Side-chain changes in a minibinder against a Paracoccaceae endonuclease

The chemical problem at this site on a Paracoccaceae endonuclease is that hydrophobic side chains lie among charged ones and backbone polar groups. A binder has to cover the greasy parts without stranding a charge or a hydrogen-bonding partner.

Target sequence: MTGLAAEDSVARHYARKGRVIEARRWRGPGGEIDMILREGARLVFVEVKASRSFDAAICRLTRRQIDRICRSAEAYCGAAPDGLLTEMRFDLALVDARGAVRVIENAFDAG

Starting binder, 66 residues: SVEDLEKAKDLMEKRHDALVQKNQVKVAYEQVKEDPGDKKFAKALKDKIAQLDKDIAAYEEALANQ

The binder meets the site with two helices and their connecting loop. All structures and outcomes here come from comparing predicted complexes, not from measurement. Each mutant is made from the baseline, the best design so far.

1. Q31→G/F41→Y. Binder Q31 packs against target I104 and hydrogen-bonds to the E105 backbone, while binder F41 rests on target F54, D55 and L94. When the pair is modeled, the complex is strongly destabilized, with no reliable placement of the binder. Glycine gives up the side-chain contacts and tyrosine adds a hydroxyl to a largely greasy contact; either could be responsible.

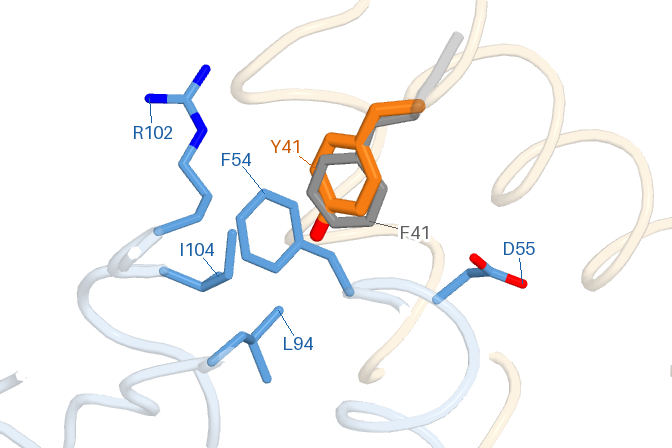
F41→Y overlaid on the baseline pose near target F54, D55 and L94, with the old side chain gray, the new one orange and target residues blue. In every panel, a dashed line is a polar contact in that particular model; some don't hold up in repeat predictions, and the text doesn't count them.

2. Q31→I/V32→K. Binder Q31 lies against target I104 and E105, and V32 only grazes target R102. The predicted affinity trails the baseline's by a wide margin, and the pose is uncertain. Isoleucine cannot make the backbone hydrogen bond, and lysine may bring a positive charge near the arginine.

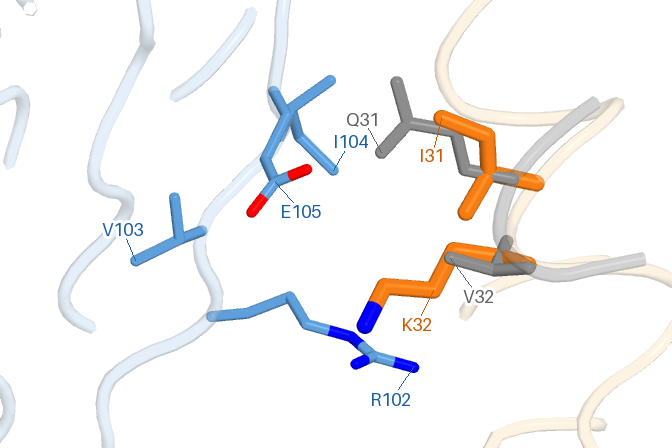
Q31→I/V32→K overlaid on the baseline pose beside target R102, I104 and E105.

3. V27→M/Q31→W. Binder V27 skims target residues I104 through A107, next to Q31's hydrogen bond. All told, this mutant is predicted to bind far more weakly, with no dependable pose. Both replacements are larger, so crowding is plausible, as is loss of the amide's bond.

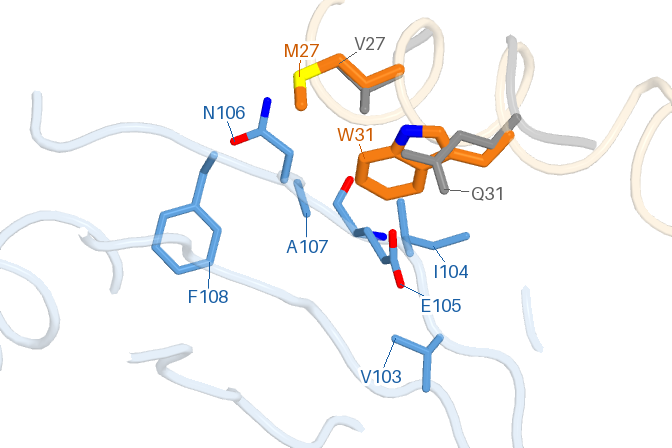
V27→M/Q31→W overlaid on the baseline pose along target V103 through F108.

4. F41→V. This replaces the helix 2 ring lying on target F54, D55 and L94. What follows for predicted binding is severe impairment, and the binder finds no settled position. As a lone change, it suggests that hydrophobicity is not enough: the patch probably needs the ring's reach and flat face.

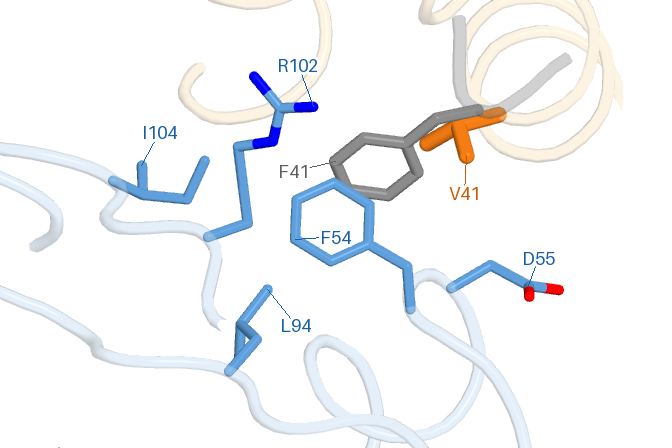
F41→V near target F54, D55 and L94.

5. Q31→F. The helix 1 glutamine that contacts target I104 and E105 is now changed alone. The modeled complex is greatly destabilized and has no trustworthy geometry. Like glycine, isoleucine and tryptophan, phenylalanine lacks the amide, which points to a need for a slim side chain that can bond to the target backbone.

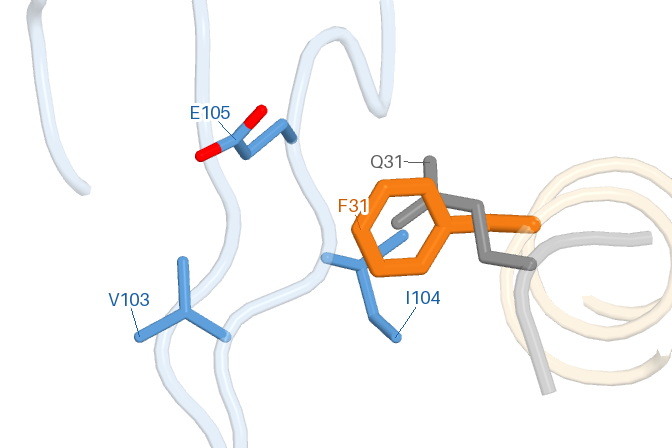
Q31→F beside target V103, I104 and E105.

6. V27→M/D38→E. Binder V27 has only glancing contacts, while D38, in the loop, forms a salt bridge with target R102. Predicted affinity falls far short of the baseline's, without a credible pose. Glutamate keeps the charge, but its extra carbon may misplace it. Alternatively, methionine may not fit; it also appears in mutant 3, again with a second change.

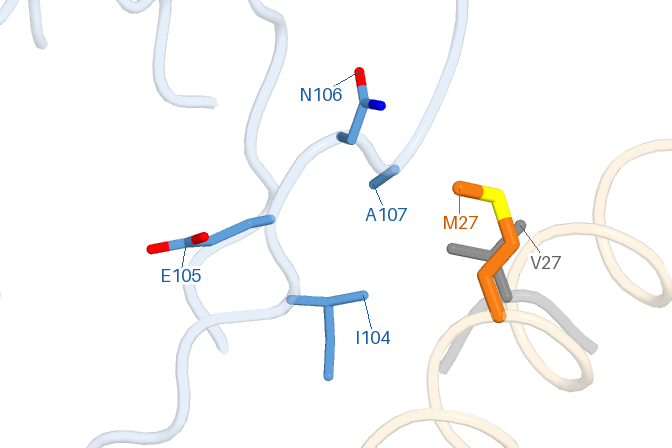
V27→M beside target I104 through A107.

7. L45→S. Binder L45, on helix 2, packs against target D55. Overall, the mutant is expected to bind much more weakly, and its placement is unresolved. One contact hardly explains so large an effect; leucine may also brace the two helices, which small, polar serine would do poorly.

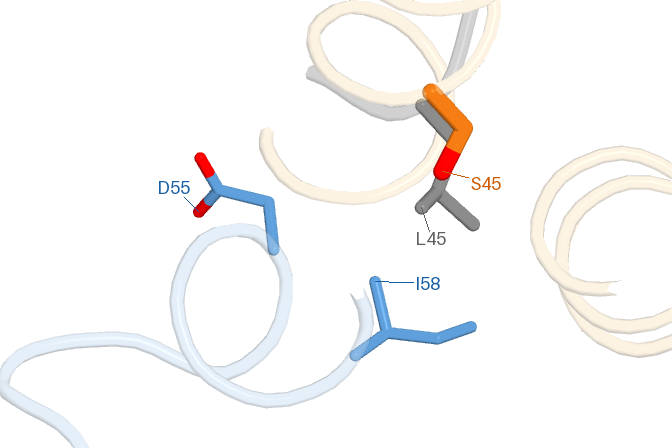
L45→S near target D55 and I58.

8. H16→L/V27→T. Binder H16 packs on target R63, and V27 brushes the stretch from target I104 to A107. The predicted result is enhanced binding, and both changes enter the baseline. The new residues touch the same partners, so the contacts do not explain the gain. Leucine may suit the arginine's aliphatic stem, or threonine the polar loop, but neither is tested alone.

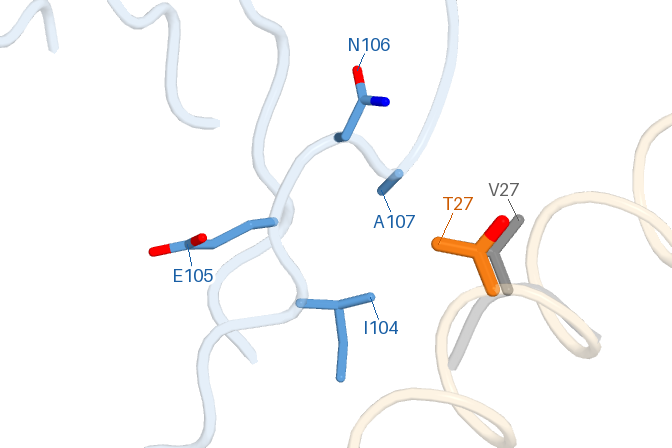
V27→T beside target I104 through A107.

9. Q21→M. Binder Q21 originally hydrogen-bonded to the backbone of target C59, but in the current baseline it makes only slight contact with target I58, C59 and L61. When this change is modeled, the complex is stabilized, so M21 is carried forward. Methionine packs on C59. A flexible, nonpolar chain probably suits this hydrophobic spot better than an amide without a partner.

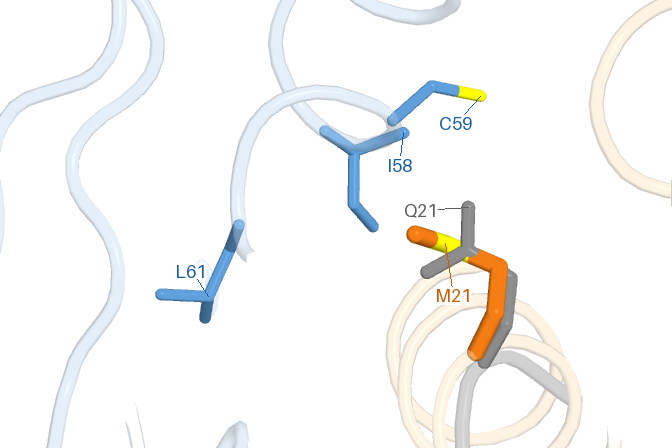
Q21→M near target I58, C59 and L61.

10. D17→N/F41→H. Binder D17 forms a salt bridge with target R63, and F41 covers the target's F54 and L94 patch. Computed affinity is far below the baseline's, and no convincing pose emerges. Asparagine removes a charge while histidine offers a smaller, more polar ring, so the cost cannot be assigned to either.

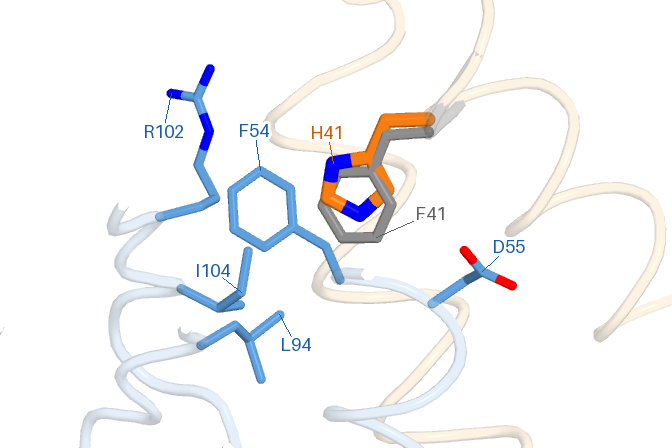
F41→H overlaid on the baseline pose near target F54, D55 and L94.

11. T27→A/A44→E. Binder T27 lightly touches target I104 through A107, and A44 packs against target D55. On balance, this mutant is predicted to bind more weakly. A27 loses a faint contact with target E105, while E44 still packs on D55 but brings like charges together. Repulsion is the likelier cause, though the alanine may contribute.

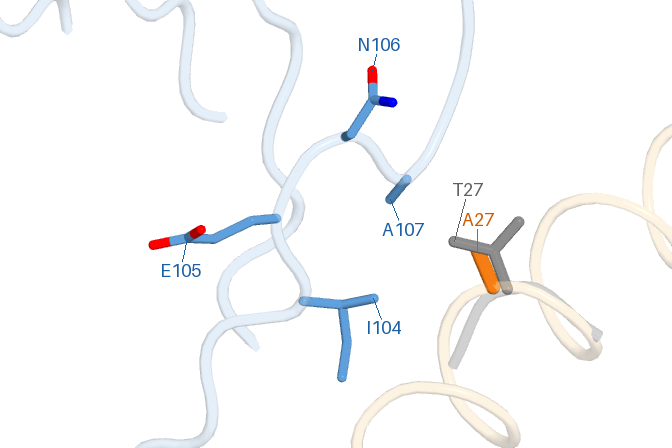
T27→A beside target I104 through A107.

12. E13→A/L16→A. Both binder residues meet target R63, E13 through a salt bridge and L16 by packing. Predicted binding shows essentially no net change, and the baseline stays. A13 now scarcely reaches the arginine, while A16 still packs on it. The E13 bridge looks dispensable here, perhaps because binder D17 remains to pair with R63.

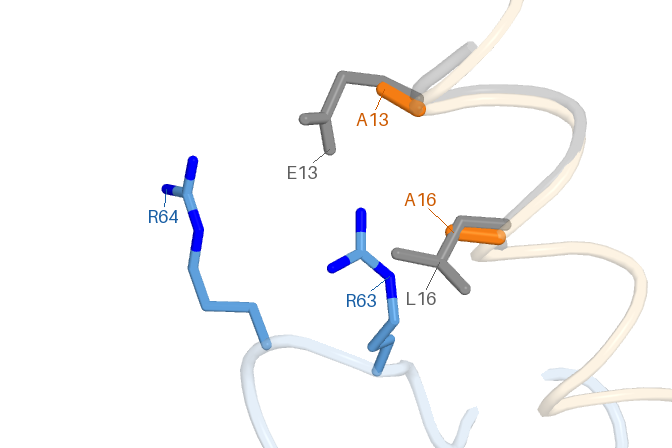
E13→A/L16→A near target R63 and R64.

13. A28→R. Binder A28, on helix 1, sits against target I104. In the model, the complex is heavily destabilized and the binder has no well-defined position. A methyl group making contact implies little spare room, so arginine probably crowds the interface while forcing a charge against a hydrophobic surface.

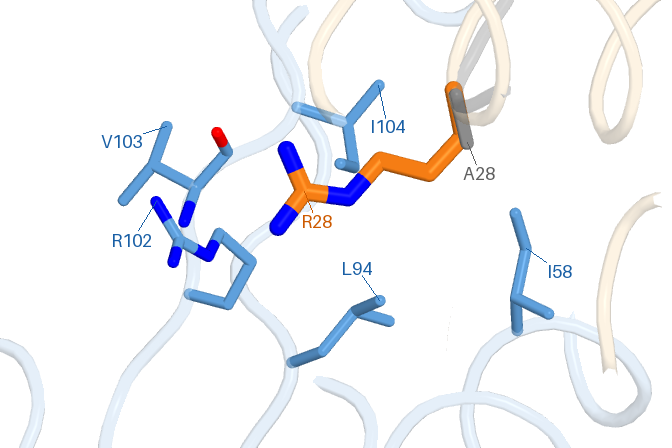
A28→R overlaid on the baseline pose near target I58, L94, R102 and I104.

14. E13→D/Q24→F. Binder E13 pairs with target R63, and Q24 both packs on target L61 and hydrogen-bonds to its backbone. The predicted affinity trails that of the baseline. D13 keeps the salt bridge, and F24 packs on target I58, L61 and I66 but loses the hydrogen bond. Since position 13 tolerated alanine in mutant 12, the likelier reading is that broader packing fails to repay the lost bond.

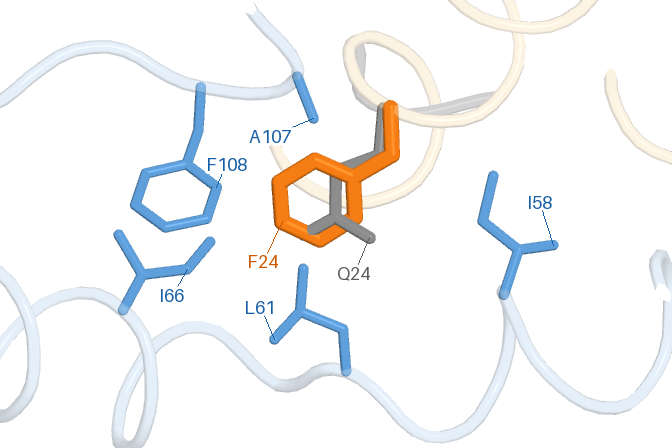
Q24→F near target I58, L61 and I66.

15. F41→A/K48→Y. Binder F41 lies on target F54, D55 and L94, and K48 packs on target C59. Taken together, the changes give much weaker predicted binding and no reliable pose. Removing the ring could suffice, judging from F41→V, so this says little about tyrosine at 48.

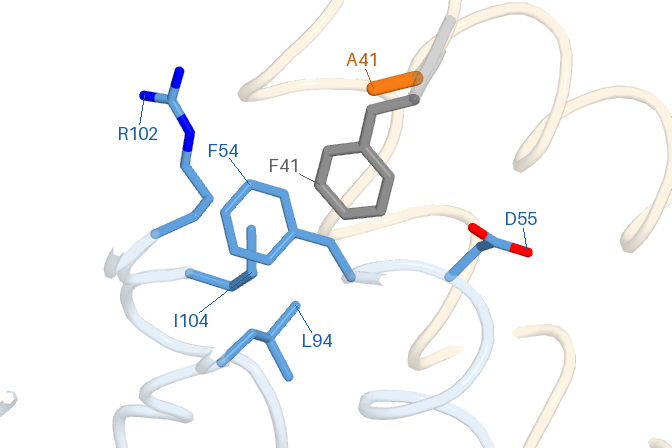
F41→A overlaid on the baseline pose near target F54, D55 and L94.

16. E13→H/F41→K. These replace a binder salt bridge to target R63 and the ring on target F54 and L94. The computed consequence is major impairment, with the binder's position left uncertain. Lysine could in principle pair with target D55, but probably cannot replace the aromatic packing. Histidine's share is unknown.

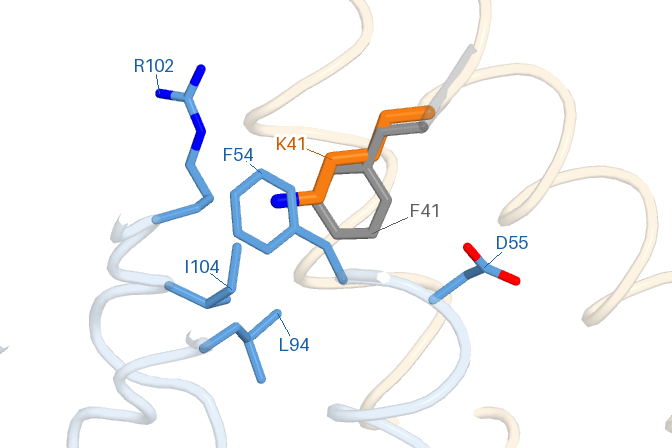
F41→K overlaid on the baseline pose near target F54, D55 and L94.

The best design is mutant 9, carrying H16→L/Q21→M/V27→T. It has a confidently modeled interface and is predicted to bind far better than the starting binder.

Final sequence: SVEDLEKAKDLMEKRLDALVMKNQVKTAYEQVKEDPGDKKFAKALKDKIAQLDKDIAAYEEALANQ

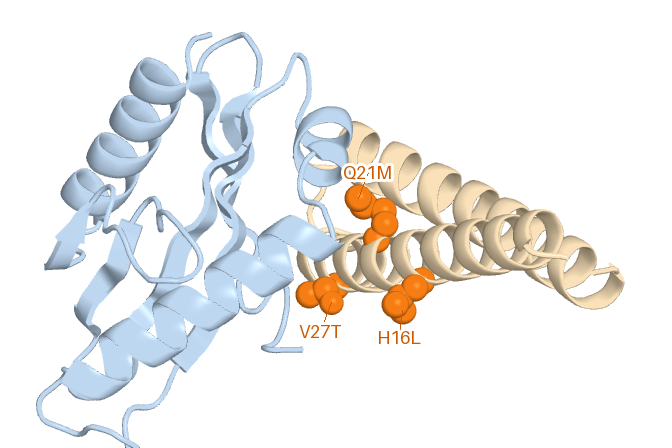
The whole final complex, with the target pale blue, the binder pale orange and side chains that differ from the start as orange spheres.

For this target, the predictions favor phenylalanine at binder 41 over the target's F54 and L94 patch, glutamine at 31 bonding to the target E105 backbone, a small residue at 28 against target I104, and leucine rather than serine at 45. Methionine at 21 improves predicted binding by target C59, and L16 with T27 is favored as a pair.

With less certainty, because these positions changed only alongside others, they favor keeping binder Q24 for the target L61 backbone, and D17 and D38 for target R63 and R102. Binder 13 and 16 appear more forgiving. The things to avoid are replacing F41, trading backbone-bonding glutamines for hydrophobic bulk, putting a large charged residue at 28 and, probably, placing an acid at 44 beside target D55.